# Supplementary Note: Sequential substitutions in a 93-residue minibinder against an anti-sigma factor antagonist

The target is an anti-sigma factor antagonist from a Spirochaetota bacterium.

Target sequence: MIYSFEKTQQGYLLKIEGDLDLYSSYNVKEDVKNAYVSNPDNVIIDLSGLNYIDSAGIAFLIDIKKSVSQHGKTCVVQNIPADILRMFRSIRVDTILQIK

Starting binder sequence: SSGRVKSVAEILERNISEIEKLTGRPKSEVKRMVRRLSKKIGKPPEFAASVIRDYYTIKSIKDPELREELKEHEGEFLEELMEKLEEVEEELN

Predicted complex (target, then binder):
Amino acid sequence: MIYSFEKTQQGYLLKIEGDLDLYSSYNVKEDVKNAYVSNPDNVIIDLSGLNYIDSAGIAFLIDIKKSVSQHGKTCVVQNIPADILRMFRSIRVDTILQIK
Amino acid sequence: SSGRVKSVAEILERNISEIEKLTGRPKSEVKRMVRRLSKKIGKPPEFAASVIRDYYTIKSIKDPELREELKEHEGEFLEELMEKLEEVEEELN
């Protein structure tokens, strides 16, 4: 799993490639929290490179969205691969993540 | 299926195999657990299997600090699903 977390003019951009599972989501969460807490801003999560996501990866997305909202900012999840989006809709996570 | 995204069948097979490895239980018992949890939480089997896999992954961690950190990482969403799994475990045993 490869990811980047960069500050842009529109806020943070979190790009994730590969598998988002228990261990990879834990590692991403630790790095994101260390950077985010000192300078809260909007977050864009780009999933265009995602191959696999499990229940822990989904929990991570929900937790990030909740945390960003608690700081008065907006978290948007974008570019979800079609098969993964279909799974999100089948388990009704699309409504929790506010995916259109 | 896309060339980069894993199929439902691949996900389910992989998760069942990992659960067998983590628990030492026969595949038939693991499949029964997946089916029961899937029905109880109203989610597809491949998703239910990932909940079961993550539950036993965390329980298998020998380092108590890492185990606690990963358990806290679960959050409310996954914690509720794992509570349903514990109910399934009691019903089967």

All structures and binding effects reported here were computed, not measured; they are plausible, but they remain predictions.

## 1. V5I and H73Y

The first variant carried two substitutions, V5I in an N-terminal loop of the binder and H73Y in its fourth helix. Together they were predicted to diminish binding. V5 had rested against P81 and I84 of the target, whereas I5 made no lasting contact. H73 had hydrogen-bonded to target S25 and to the backbone of Y26, while also touching K29 and F60. Y73 kept the S25 bond but lost the one to Y26 and the contact with F60, gaining contacts with L22 and the K29 backbone. The loss may reflect poorer contact at either position; the pair does not separate them. The starting design stayed the incumbent.

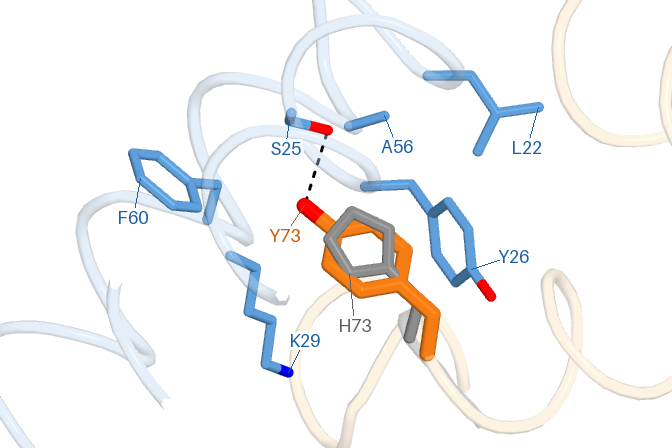
H73Y beside target residues L22, S25, Y26, K29, A56 and F60, with the old side chain in gray, the new one in orange and the target in blue. These views use one predicted model apiece and draw its polar contacts as dashes; the text follows the consensus of the predictions, so the two can differ.

## 2. F47R

F47R replaced an aromatic residue in the binder's third helix with a long, positively charged one. It was predicted to diminish binding by a large margin. In the incumbent, F47 lay against S55, I58 and I91 of the target. The variant's own pose was too uncertain to say where R47 would go. A likely reason is that a charged group is poorly suited to the greasy surface formed by I58 and I91. F47 was retained.

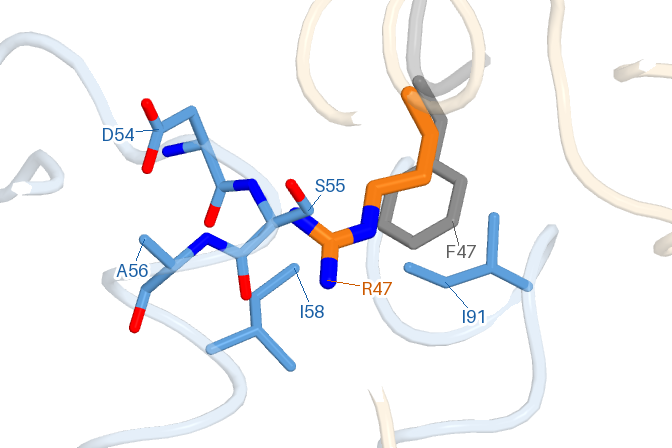
F47R, laid onto the earlier design's pose, near target residues D54, S55, A56, I58 and I91.

## 3. F47N

At the same position, F47N introduced a smaller, uncharged but polar side chain. This variant, too, was predicted to diminish binding greatly. Again no reliable pose was obtained, so the contacts of N47 are unknown. What was given up is clearer: the aromatic surface that had covered target S55, I58 and I91. Since N47 carries no charge, the inferred problem is broader than charge alone, namely the loss of a large hydrophobic group. The incumbent was unchanged.

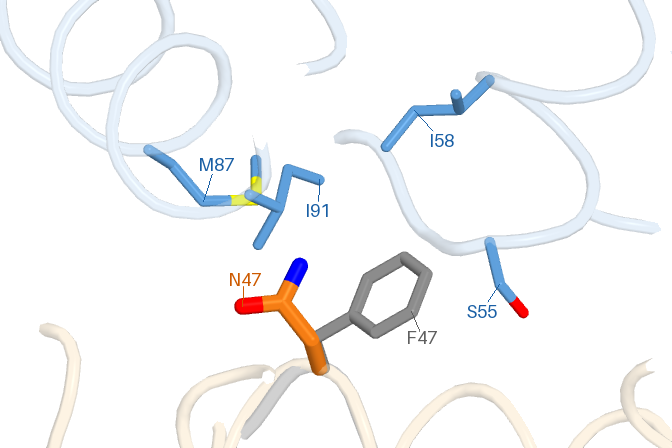
F47N, laid onto the earlier design's pose, near target residues S55, I58, M87 and I91.

## 4. I11L and H73E

This variant combined I11L, in the binder's first helix, with H73E in the fourth. Binding was predicted to diminish. L11 touched target Y52 just as I11 had. E73 formed salt bridges with target K29 and K33 and stayed against Y26, but the hydrogen bonds of H73 to S25 and the Y26 backbone were gone. Elsewhere, V5 lost P81 and I84, and K6 lost its salt bridge with D19, while R53 gained a hydrogen bond to Y52. The new salt bridges evidently did not compensate in the prediction, though the contacts do not show which loss mattered most. Neither substitution was carried forward.

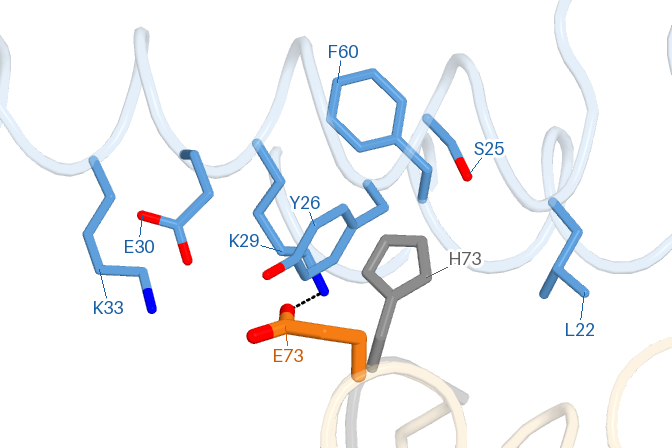
H73E near target residues L22, S25, Y26, K29, E30, K33 and F60.

## 5. V5I and S50N

V5I appeared again, now with S50N in the third helix. The pair was predicted to diminish binding. I5 gained a backbone-to-backbone hydrogen bond with target N51 and touched N51, Y52 and I84, but no longer P81. S50 had hydrogen-bonded to S55, through both its side chain and its backbone; N50 kept only its contact with D54. Binder K6 and R14 also lost their salt bridges with target D19. Fewer polar and charged links may account for the result, but the two substitutions cannot be judged separately. The incumbent stood.

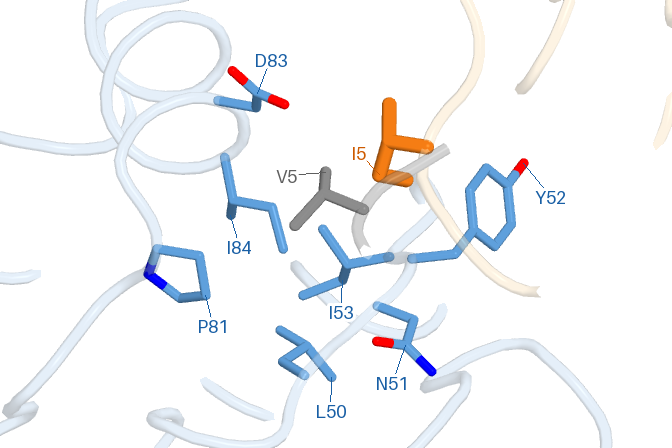
V5I near target residues L50, N51, Y52, I53, P81, D83 and I84.

## 6. V5P

V5P placed proline at the loop position on its own. It was predicted to leave binding about the same. V5 had touched target P81 and I84; P5 instead sat against D83. One small hydrophobic residue had replaced another, and the exchange of neighbors appears to have been roughly neutral. V5 therefore remained in the incumbent.

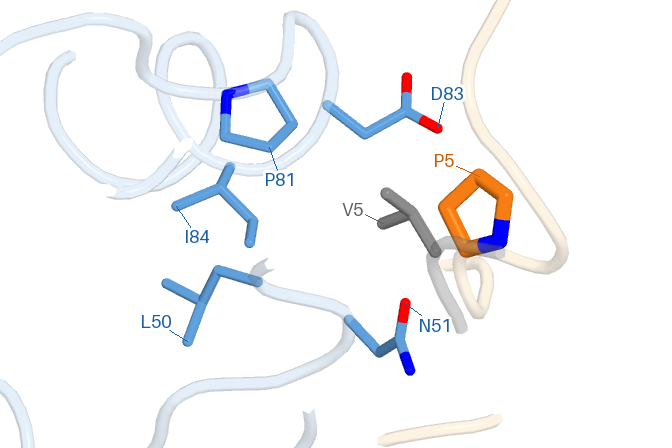
V5P near target residues L50, N51, P81, D83 and I84.

## 7. P44V

P44V altered a loop residue just ahead of the binder's third helix. Binding was predicted to be essentially unchanged. P44 had rested on target I91, and V44 made only light contact with S90 and I91. Both side chains are small and hydrophobic, which may be why the exchange was tolerated. P44 was kept.

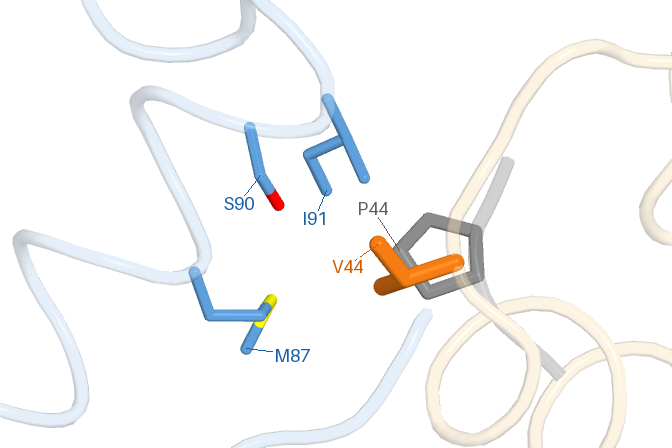
P44V near target residues M87, S90 and I91.

## 8. N15V

N15V exchanged a polar residue in the first helix for a hydrophobic one, with no appreciable predicted effect on binding. N15 had only grazed target Y52, and V15 made no lasting contact, so little was at stake at the position itself. Around it, R53 gained a hydrogen bond to Y52, while V5 lost I84 and K6 lost its backbone hydrogen bond with N51. N15 stayed in the incumbent.

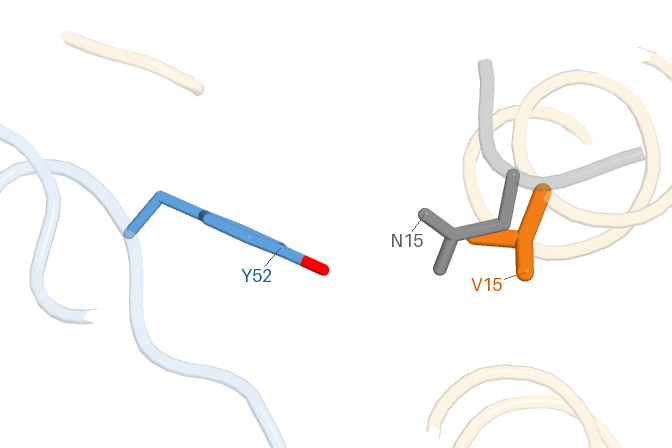
N15V near target residue Y52.

## 9. L78F

L78F enlarged a hydrophobic side chain in the binder's fifth helix. The substitution was predicted to diminish binding. L78 had lain against S55, A56 and A59 of the target, but the variant gave no dependable pose, leaving the position of F78 unknown. Phenylalanine is bulkier than leucine, so a shortage of room is a possible explanation, not one the model confirms. L78 was retained.

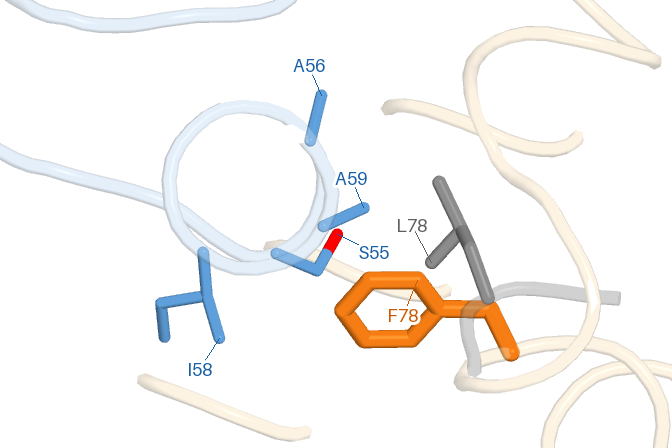
L78F near target residues S55, A56, I58 and A59.

## 10. R53K

R53K exchanged one positively charged residue for another in the third helix. It was predicted to boost binding, and K53 entered the incumbent. R53 had formed a salt bridge with target D54; K53 preserved it and also lay against the same residue. Binder E46 gained contact with target M87, and the S50 backbone gained a hydrogen bond to S55. In exchange, K6 lost its salt bridge with D19 and S50 lost its bond to the S55 side chain. Retained positive charge fits the acidic D54, but the contacts do not fully explain the gain over arginine.

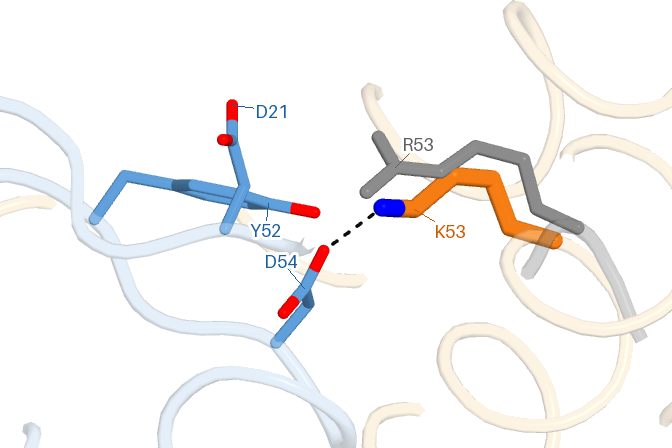
R53K near target residues D21, Y52 and D54.

## 11. V5P

With K53 now in place, V5P was introduced again. This time it was predicted to boost binding, and P5 was carried forward. V5 had touched target P81 and I84, whereas P5 kept only P81. The count of neighbors therefore does not explain the benefit. Proline's rigidity might favor the bound loop, but that is an inference, and the same substitution had been neutral when residue 53 was arginine.

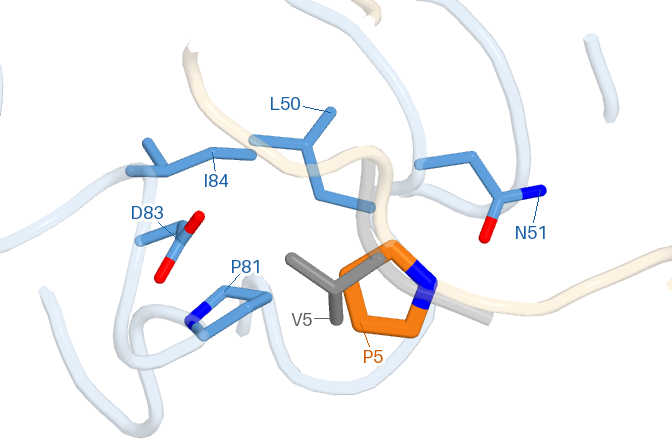
V5P near target residues L50, N51, P81, D83 and I84.

## 12. P5V and D54Q

This variant restored valine at position 5 through P5V and added D54Q in the third helix. The two were predicted to diminish binding. V5 regained I84 alongside P81. The binder's D54, despite lying close to the target's own D54, had hydrogen-bonded to S55 and to the backbone of A56. Q54 removed the like charge but lost those hydrogen bonds, touching L22 and A56 instead. Their loss may have outweighed the relief of repulsion, although P5V could also have contributed. P5 and D54 stayed in the incumbent.

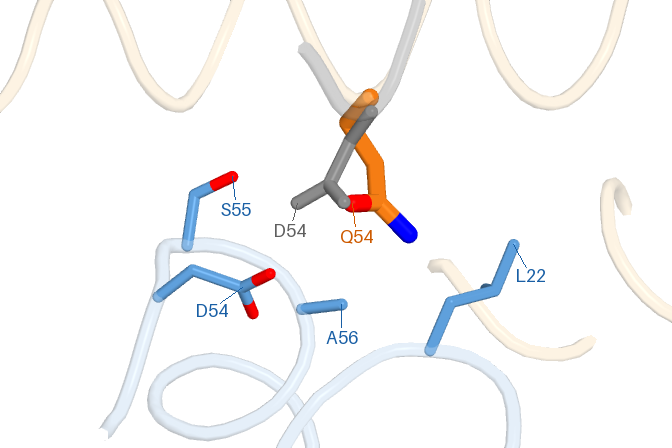
D54Q near target residues L22, D54, S55 and A56.

## 13. K53R and L70K

Here K53R brought back arginine in the third helix, and L70K put a charge in the fourth. The combination was predicted to diminish binding severely. R53 kept the salt bridge with target D54 and added contact with L22. L70 had rested against L22, Y23 and Y26; K70 lost all three and came near K29, which is also positively charged. Repulsion and lost hydrophobic contact at position 70 are plausible causes, though the substitutions were not tested apart. Both were set aside.

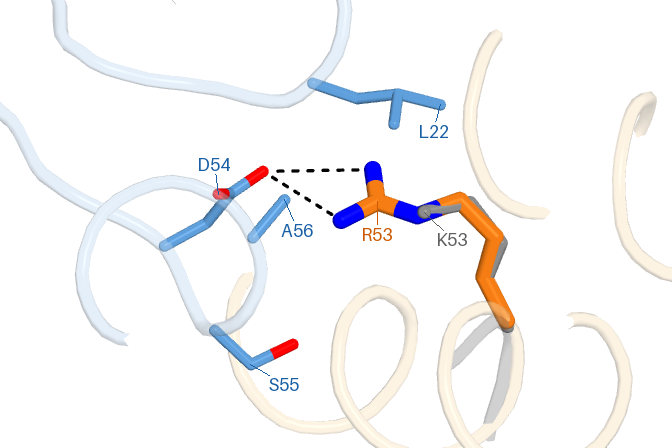
K53R, with the old binder laid onto the new pose, near target residues L22, D54, S55 and A56.

## 14. S2N and K6L

Two residues near the binder's N-terminus changed together, S2N and K6L. They were predicted to boost binding, and both joined the incumbent. S2 had made no lasting contact, whereas N2 hydrogen-bonded to target E17. L6 kept the backbone-to-backbone hydrogen bond with N51 and the contact with Y52 that K6 had made. An uncharged, hydrophobic side chain may suit the aromatic Y52, but the share owed to each substitution is unknown.

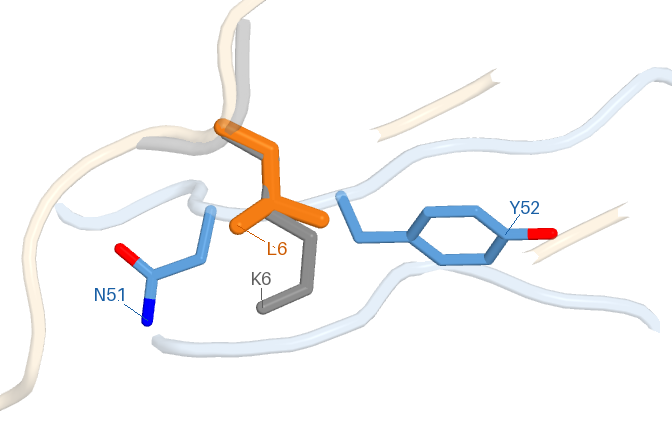
K6L near target residues N51 and Y52.

## 15. V8P

V8P placed proline in the binder's first helix. It was predicted to diminish binding. The backbone of V8 had hydrogen-bonded to target D83, and its side chain touched the same residue. P8 retained the touch but not the hydrogen bond. Proline has no backbone N–H to offer, which probably accounts for the loss. V8 was kept.

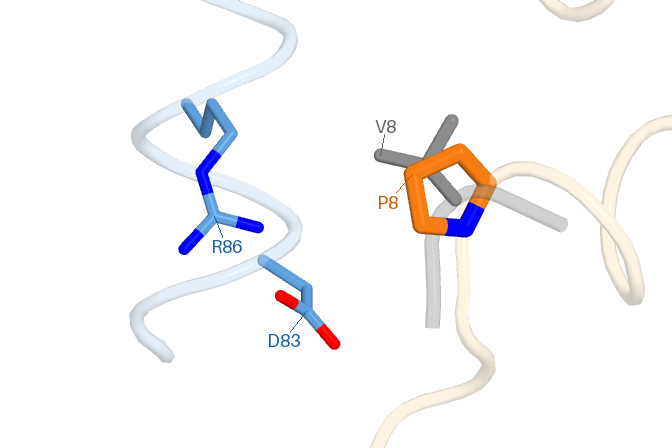
V8P near target residues D83 and R86.

## 16. I61A and E74A

I61A, in a loop, and E74A, in the fourth helix, both trimmed side chains at the margin of the interface. The pair was predicted to boost binding, and both alanines were carried forward. I61 had only brushed target Y23, as A61 did. E74 had brushed L22 and A59, and A74 kept only A59. Binder L66 gained contact with Y26. These slight changes do not clearly explain the improvement, nor do they divide it between the two.

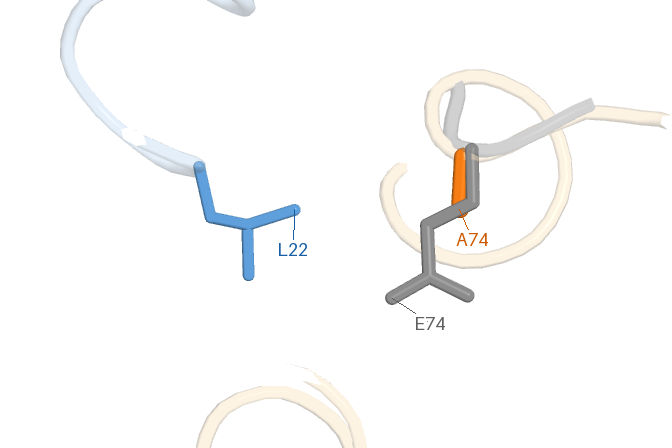
E74A near target residue L22.

## 17. R14M

R14M replaced a positively charged residue in the first helix with an uncharged, hydrophobic one. It was predicted to diminish binding. R14 had paired with target D19 and rested against Y52; M14 kept Y52 only. V8 also lost its contacts with D83, and N15 its contact with Y52. The missing salt bridge is the likeliest reason. R14 was retained.

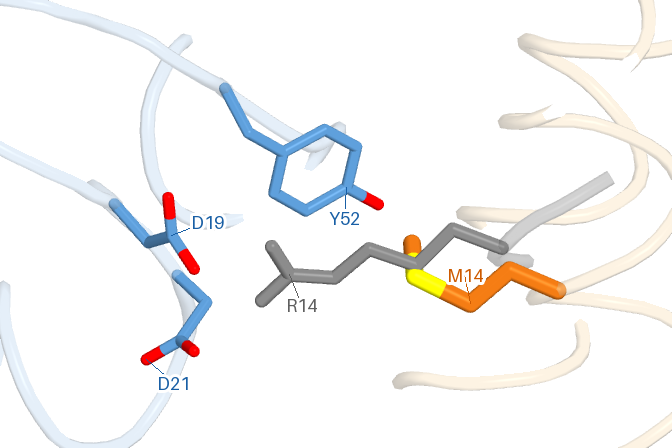
R14M near target residues D19, D21 and Y52.

## Final design

The last incumbent was the overall best. It carries S2N, V5P, K6L, R53K, I61A and E74A, and its binding is predicted to be far stronger than that of the starting design.

Final binder sequence: SNGRPLSVAEILERNISEIEKLTGRPKSEVKRMVRRLSKKIGKPPEFAASVIKDYYTIKSAKDPELREELKEHAGEFLEELMEKLEEVEEELN

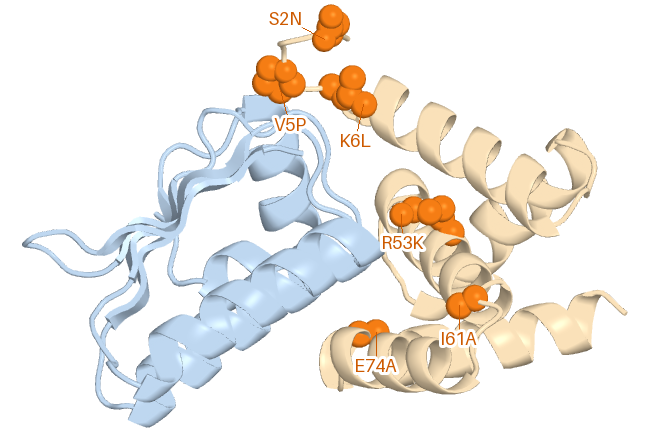
The whole final complex, with the target in pale blue, the binder in pale orange and the side chains that differ from the start as orange spheres.

## What this target wants from a binder

The predictions favor a hydrophobic core flanked by well-placed charges. At position 47, a large aromatic side chain should cover target S55, I58 and I91; both polar replacements were heavily penalized. Leucine is favored at 78, against S55 and A56, where phenylalanine fared worse. Leucine at 70 suits L22, Y23 and Y26, and lysine there is best avoided near K29, though it was tested only alongside K53R.

Charge matters where the target is acidic. Position 14 needs a positive residue for D19, and position 53 needs one for D54, with lysine preferred to arginine in the one direct comparison. The binder's own D54 seems worth keeping for its hydrogen bonds to S55 and A56, and H73 for its bonds to S25 and Y26, but their replacements were always tested in pairs.

In the N-terminal segment, proline is favored at 5 once lysine occupies 53, yet proline should be avoided at 8, where the backbone bonds to D83. Leucine at 6, against Y52, came with a predicted gain shared with S2N. Small alanines at 61 and 74 were likewise favored only as a pair. Positions 15 and 44 appeared tolerant of valine in the starting background.